# Mutating a nanobody against a Paenibacillus hydrolase

The target is an alpha/beta hydrolase from Paenibacillus, possibly one domain of a larger protein. The binding site consists mostly of loops, including the end of the chain shown, with neighboring strands and helices.

Target sequence: MVSMSSRMVEIADFPSVNLGNTRSLYVYLPPSYHVNTEKRYAVLYMHDGQHVFSADVTGESWEMHETADRLVSEGRMEEIIIVGIATVPHQRLNEYFHDNPRMHEVTDPPFAGEQYEAFIIEEVMPYMNATFRTLQGPEHTAMMGSSAGGIVTYNIGFRRPEIFGSPFS

The binder is a 117-residue nanobody with this starting sequence: QVQLVESGGGLVQAGDSLRLSCAASGRTSSLRVMGWFRQAPGKERERVASILLVIGLKDYADSVKGRFTISRDNAKRTLYLQMNTLKPEDTAVYYCAARDASGKIYWGQGTQVTVSS

Backbone model:
Amino acid sequence: MVSMSSRMVEIADFPSVNLGNTRSLYVYLPPSYHVNTEKRYAVLYMHDGQHVFSADVTGESWEMHETADRLVSEGRMEEIIIVGIATVPHQRLNEYFHDNPRMHEVTDPPFAGEQYEAFIIEEVMPYMNATFRTLQGPEHTAMMGSSAGGIVTYNIGFRRPEIFGSPFS
Amino acid sequence: QVQLVESGGGLVQAGDSLRLSCAASGRTSSLRVMGWFRQAPGKERERVASILLVIGLKDYADSVKGRFTISRDNAKRTLYLQMNTLKPEDTAVYYCAARDASGKIYWGQGTQVTVSS
């Protein structure tokens, strides 16, 4: 009998040159990760990382195991690496909006969406690709979020199709 | 633009299986999500299943869970719907749909599935 288990890793105080702040990254590694050392994985970047994974991610990640592991075991999701990007207190809305006329209807400047996009692409993704066994390229890289996280997902996805793309070539 | 072409529909008996295919062509590198919808006569179109293409995250309507399976073949740019244990209430026109990075939705022409008792 072969037993495989997923792992949750917190990368605390991850710095950002583009934003001038720090935050946690929460990493879900699928069950085969530490067993099949040759396998590489597509990556899902999720906004509001603190809400995607339970508050008890530092020592007890059974809620994360149940949610992600269940989806995989039910055939509802492929084995992937999931990277939850935490918010910084009081900065979520400014980081999740790019500067354009429509955003003045939601929040006041300054809008840091372009710097947040650069943070992900220039700082988070290179770190993840160097540290974990990722598949790279737009065909293996996705982004997801809800509410304002969905807005930033839409803006980044529209602006950077060479980074966040489709497996159909 | 993207074109979607369904195939695999037909007349089957209750309890049978059927596999639908949807071939995508054109600017497919922009596609993010695909899915199957269906519309029975006199009813509104309803979502049957969807898949997020990069990571294979699948979601199903409650009425088809455990019976239908969505999948795709990335190399062939093709979406599938495996329909098992078909019931007369599954009778509908089935549509392939795709959403691109801009949020635009593309629809196929539809393929008829008829399940007789």

Residues are numbered sequentially along each chain, not by an antibody scheme. All structures and binding effects here are computed, not measured. Each step mutates the best design so far and is compared with it.

## Step 1: T28F

T28F, in CDR1, is predicted to destabilize the complex. The binder's Thr28 rests against target Phe168, but with phenylalanine here the nanobody has no reliable placement. The ring may be too bulky for this spot, and threonine stays.

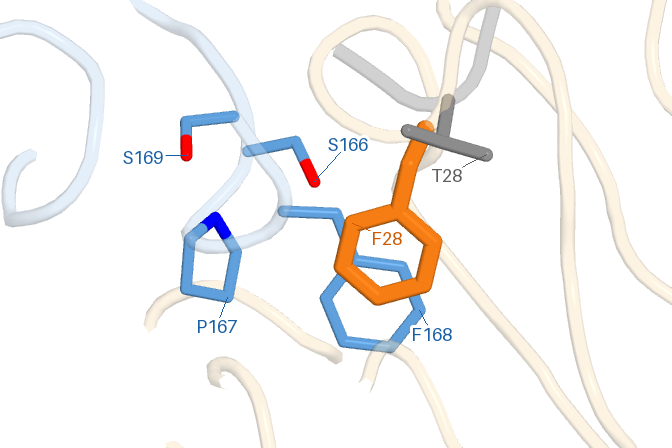
T28F overlaid on the earlier design's pose near target Ser166 to Ser169, with the old side chain gray, the new one orange and target residues blue. In every panel, a dashed line is a polar contact in that particular model; a bond that most other predictions lack is treated as absent in the text.

## Step 2: G56A/R99E

With G56A in CDR2 and R99E in CDR3, computed binding goes up sharply. The binder's Gly56 only grazes the target, whereas Ala56 sets a methyl group against target Glu78. Neither residue at position 99 makes a steady contact. Elsewhere, binder Arg32 gains target Gly157 and binder Ile55 loses target Leu44. The credit cannot be divided, and both mutations carry forward.

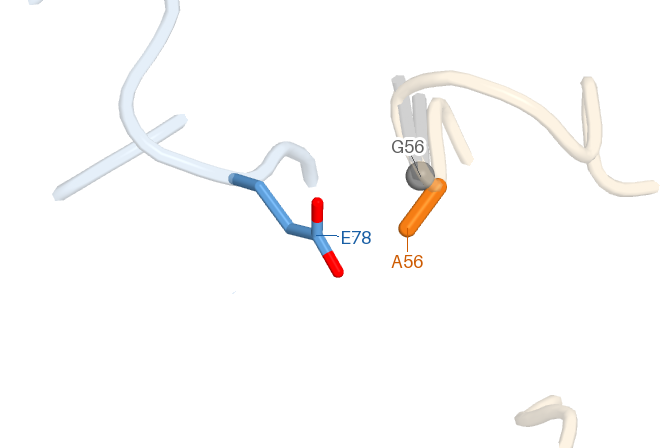
G56A beside target Glu78.

## Step 3: S29I

The predicted effect of S29I, in CDR1, is strongly negative. The binder's Ser29 lies lightly against target Ser166, Phe168 and Ser169, and the variant has no dependable binding position. A branched, nonpolar side chain may crowd this stretch, so serine remains.

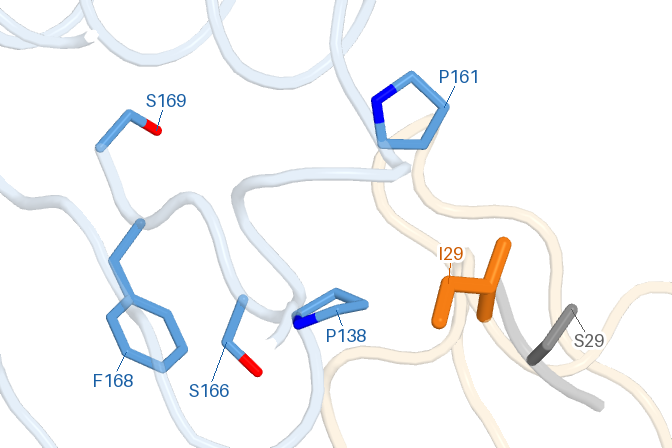
S29I near target Ser166, Phe168 and Ser169.

## Step 4: S102G

S102G, in CDR3, leaves computed binding essentially unchanged. Glycine preserves the backbone hydrogen bond to target Tyr154 but gives up serine's contact with target Phe158, suggesting that this side chain contributes little. The mutation is not adopted.

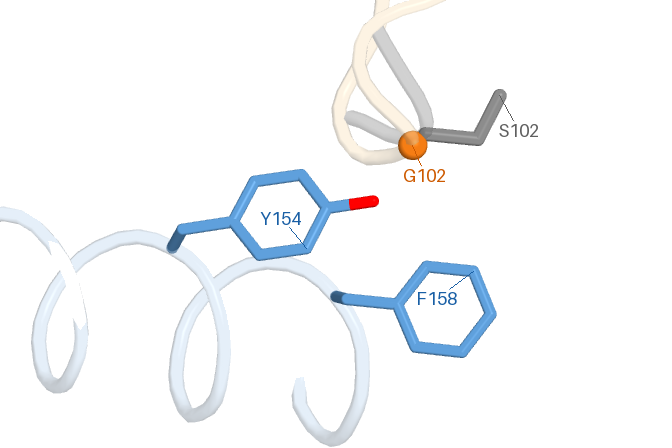
S102G with target Tyr154 and Phe158.

## Step 5: A56K

A56K is predicted to destabilize the complex severely. The binder's Ala56 touches target Glu78, so lysine might seem a natural salt-bridge partner, yet no credible complex emerges. The position may have room for a methyl group but not a long chain. Alanine stays.

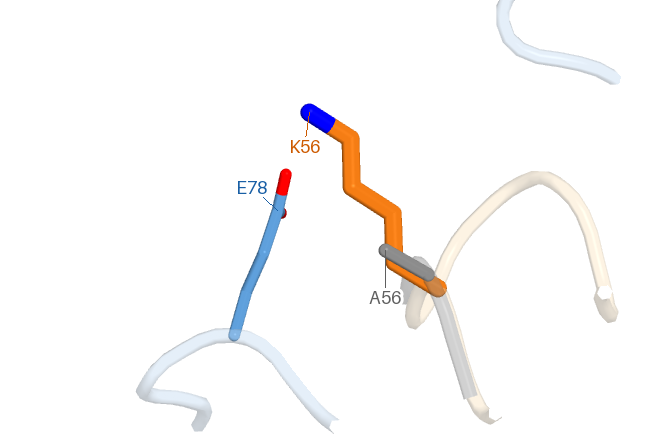
A56K overlaid on the earlier design's pose beside target Glu78.

## Step 6: S29A/A101F

Computed binding goes down with S29A in CDR1 and A101F in CDR3. The binder's Ala29 now touches target Ser169, and Phe101 covers target Gly157, Phe164 and Gly165, where alanine made little contact. Binder Thr28 gains hydrogen bonds, while binder Arg32 loses its packing on target Gly157 and binder Val54 loses target Glu139. These contacts do not clearly explain the decline or single out either mutation. Both are dropped.

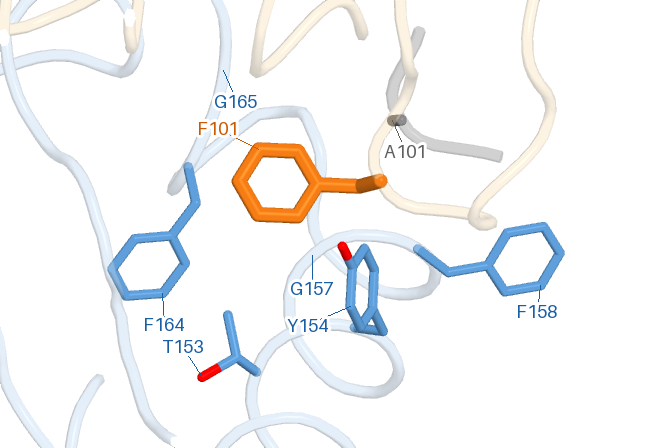
A101F near target Gly157, Phe164 and Gly165.

## Step 7: R32S

R32S, in CDR1, has a large negative predicted effect. The binder's Arg32 hydrogen-bonds to the backbone of target Gly157 and Phe164; with serine, the nanobody cannot be placed reliably. Serine is probably too short to reach those carbonyls, and arginine is retained.

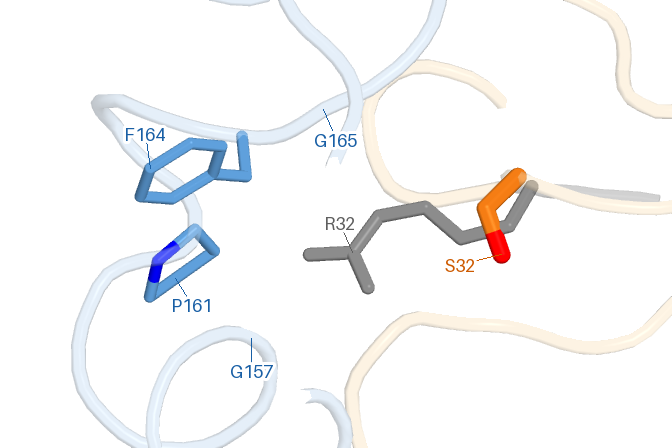
R32S near target Gly157, Phe164 and Gly165.

## Step 8: A101Q

A101Q is predicted to stabilize the complex. The binder's Gln101 reaches target Gly157, Phe164 and Gly165, as phenylalanine did, and also hydrogen-bonds to the Gly165 backbone. An amide plausibly suits this glycine-rich surface because backbone groups are accessible there.

CDR1 adjusts too: binder Thr28 and Ser29 replace Leu31 in bonding to target Ser166, and binder Arg32 bonds to the backbone of target Met143. A101Q joins the best design so far.

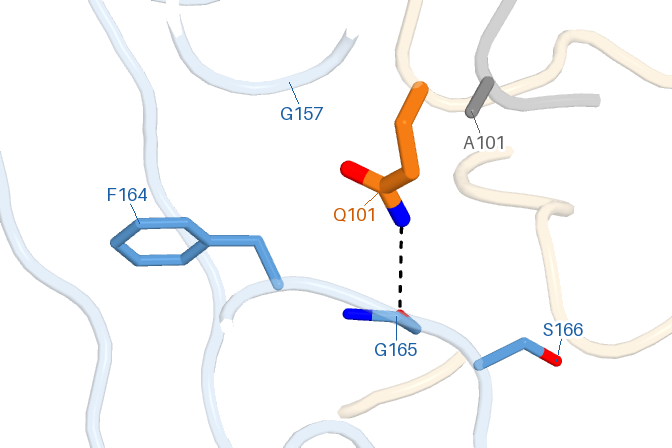
A101Q with target Gly157, Phe164, Gly165 and Ser166.

## Step 9: I55R/L57Q

The CDR2 pair I55R/L57Q sends computed binding down steeply. In the best design so far, binder Ile55 nestles against target Leu44, Met77 and Ile80, and binder Leu57 touches the same methionine. The variant has no convincing placement. Charged or polar groups probably suit this hydrophobic patch poorly, though either mutation could be responsible. Neither is kept.

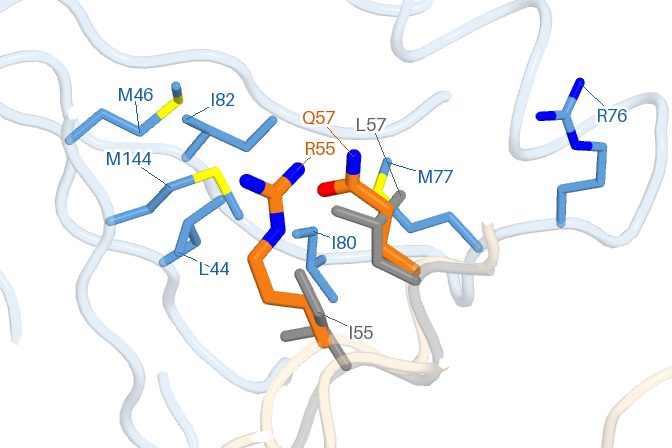
I55R/L57Q overlaid on the earlier design's pose near target Leu44, Met77 and Ile80.

## Step 10: K58Q

For K58Q, in CDR2, the predicted effect is positive. The binder's Lys58 lies against target Arg76 and pairs with its backbone. Gln58 keeps these contacts and adds hydrogen bonding to Arg76 and the backbone of target Gly75. Removing a positive charge beside an arginine may also help. The mutation carries forward.

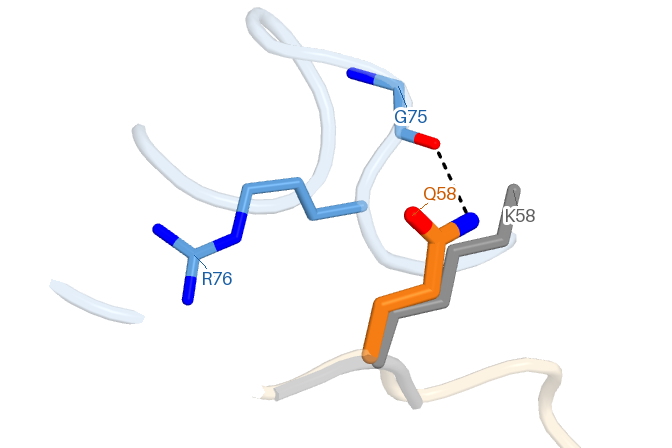
K58Q with target Gly75 and Arg76.

## Step 11: G103Q

Computed binding goes down markedly with G103Q in CDR3. The binder's Gly103 only brushes target Tyr154, whereas glutamine presses against it. Binder Glu99, which by now packs against and hydrogen-bonds to that tyrosine, loses both interactions. Despite some gains elsewhere, the new side chain seems to displace a useful neighbor. Glycine stays.

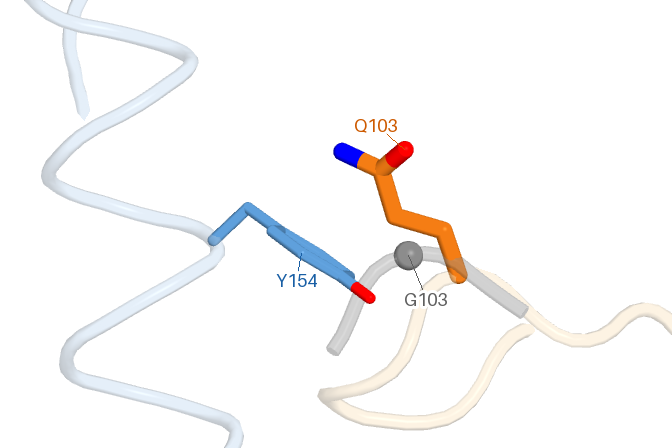
G103Q beside target Tyr154.

## Step 12: L53W/L57V

Together, L53W and L57V in CDR2 are predicted to destabilize the complex greatly. The binder's Leu53 sits on target Pro167 and Phe168, and its Leu57 on target Met77; the variant finds no reliable fit. Tryptophan may be too large or valine too short, but this step cannot tell which. Both leucines remain.

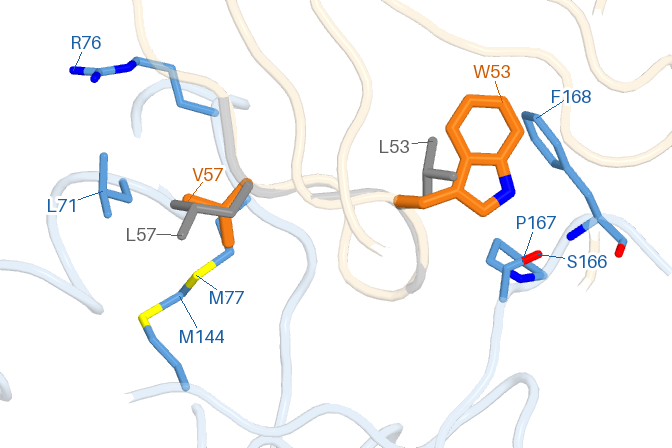
L53W/L57V overlaid on the earlier design's pose near target Met77, Pro167 and Phe168.

## Step 13: G103P

G103P has a negative predicted effect. Proline adds packing against target Tyr154, but binder Ser29 loses its backbone bond to target Ser166, and binder Gln101 trades packing on target Phe164 for a hydrogen bond. Both replacements at position 103 add contact yet fare worse, suggesting that CDR3 benefits from glycine's small size or flexibility. Glycine is retained.

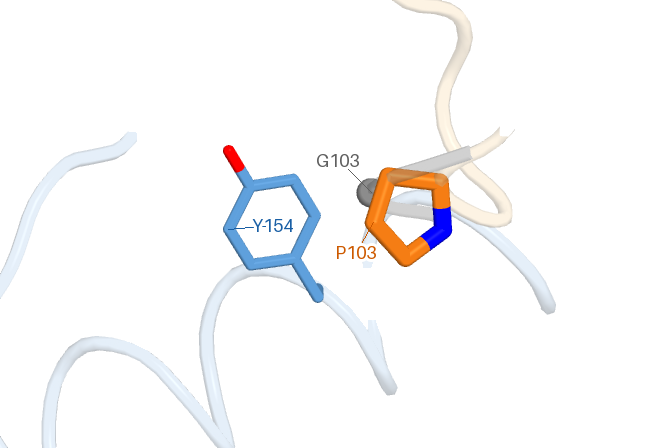
G103P beside target Tyr154.

## Step 14: V54H/I55F

With V54H/I55F in CDR2, computed binding goes down sharply. The binder's Val54 fits against target Glu139 through Ala142, next to the hydrophobic patch holding binder Ile55. With rings at both positions, the binding arrangement becomes uncertain, perhaps through crowding. The pair is discarded.

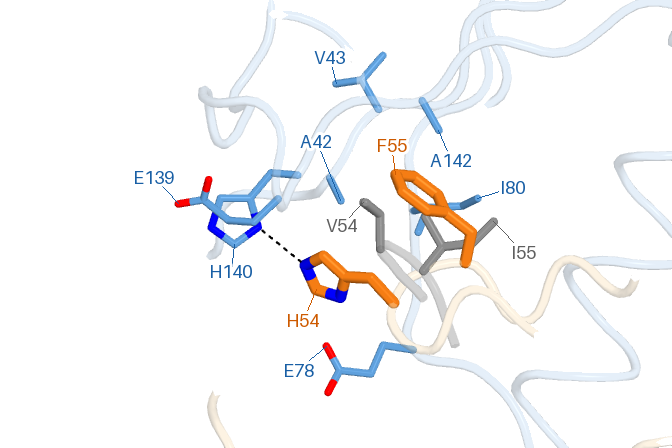
V54H/I55F near target Ala42, Ile80, Glu139, His140 and Ala142.

## Step 15: I55F

I55F alone is also predicted to be strongly destabilizing. Isoleucine's fit against target Leu44, Met77 and Ile80 gives way to an unreliable placement, so shape apparently matters as well as hydrophobicity. This mutation could account for the previous result, leaving the effect of V54H unknown. Isoleucine stays.

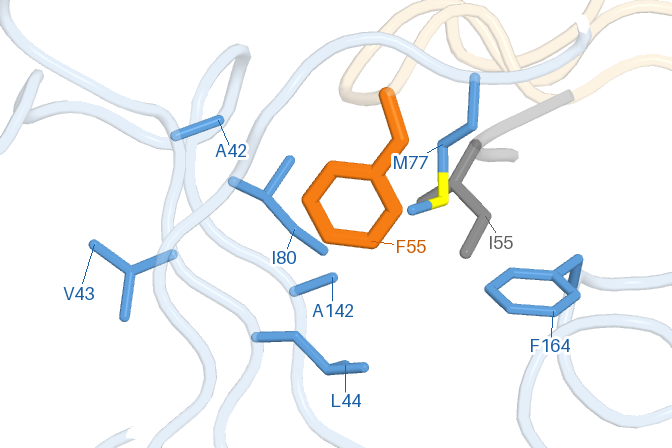
I55F near target Leu44, Met77 and Ile80.

## Step 16: S29F/V54Y

The predicted effect of S29F/V54Y is large and negative. The binder's Ser29 pairs with the backbone of target Ser166, and its Val54 lies along target Glu139 to Ala142. The variant has no trustworthy docking position. Bulk at position 29 would fit the S29I result, but tyrosine may also contribute. Neither is adopted.

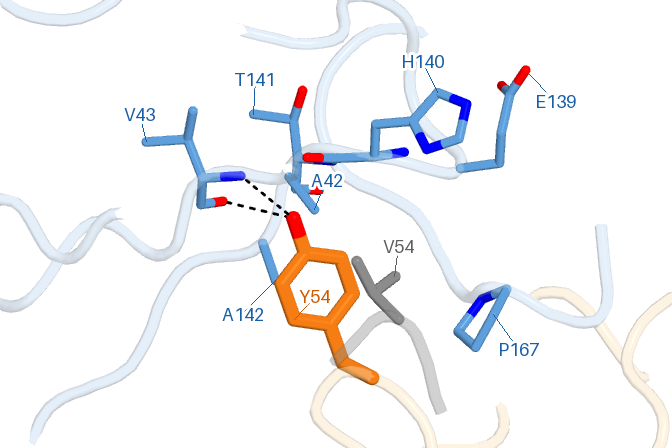
V54Y near target Glu139, His140, Thr141 and Ala142.

## Step 17: D59W

D59W, in CDR2, drives computed binding far down. The binder's Asp59 forms a salt bridge with target Arg76, and with tryptophan no dependable complex appears. Lost charge pairing, added bulk or both could be the cause. Aspartate remains.

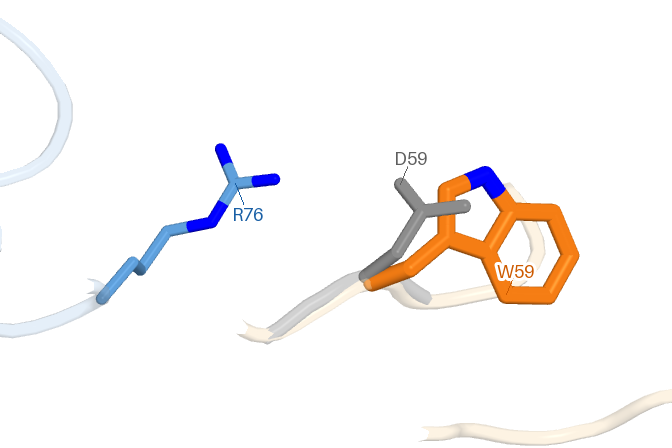
D59W overlaid on the earlier design's pose beside target Arg76.

## Step 18: L52F

Computed binding goes up with L52F in CDR2. The binder's Leu52 hardly reaches target Ala142 and Met144, while phenylalanine packs against both, apparently filling spare room over a nonpolar strand. Binder Leu57 also gains target Leu71, although binder Leu31, Val54 and Ile55 give up some packing. The mutation is kept.

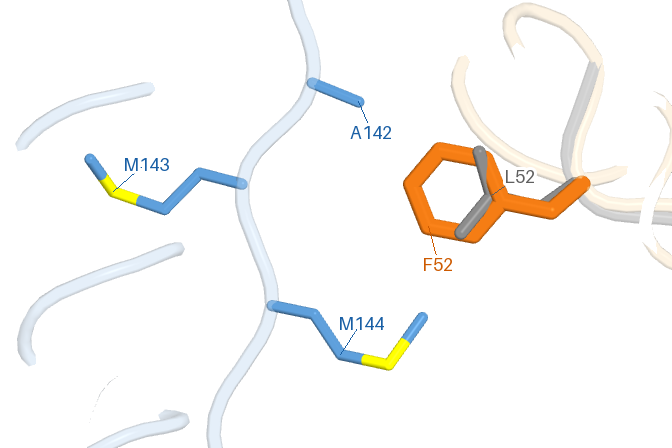
L52F with target Ala142, Met143 and Met144.

## The resulting design

The best design overall carries L52F/G56A/K58Q/R99E/A101Q. Its computed binding is far stronger than the starting design's, and its interface is predicted with confidence.

Final sequence: QVQLVESGGGLVQAGDSLRLSCAASGRTSSLRVMGWFRQAPGKERERVASIFLVIALQDYADSVKGRFTISRDNAKRTLYLQMNTLKPEDTAVYYCAAEDQSGKIYWGQGTQVTVSS

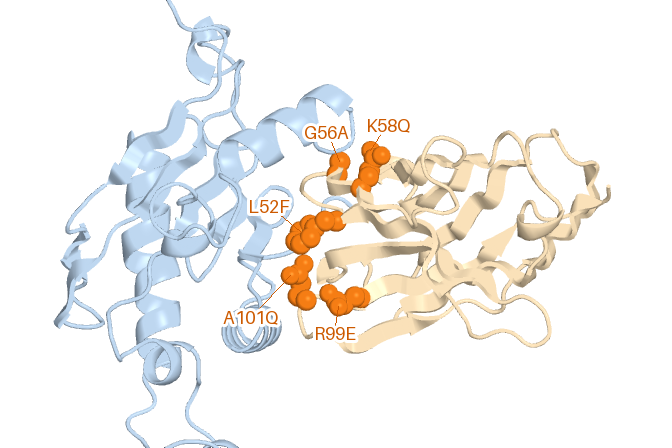
The whole final complex, with the target pale blue, the binder pale orange and side chains that differ from the start as orange spheres.

## What this target wants from a binder

The predictions favor a closely fitted, hydrophobic CDR2: Phe52 over target Ala142 and Met144, and Ile55 against target Leu44 and Ile80. Binder Leu53, Val54 and Leu57 complete this surface, though none is tested alone. Target Phe168 is surrounded by the binder's Thr28, Met34 and Leu53 and its framework residues Arg72, Asn74 and Arg77.

Around these contacts, the predictions favor polar side chains that reach the target's backbone, namely binder Arg32, Gln58 and Gln101. Binder Ala56 and Glu99 are favored as a pair, ending up against target Glu78 and Tyr154 respectively. Aspartate is preferred to tryptophan at binder position 59, although its salt bridge is not among the final contacts.

The changes to avoid, by these predictions, are added bulk at binder positions 28, 29, 55, 56 and 103, a shortened Arg32 and, more tentatively, polar groups on the hydrophobic patch. Larger side chains are favored only where there seems to be room and matching chemistry, as at binder positions 52 and 101.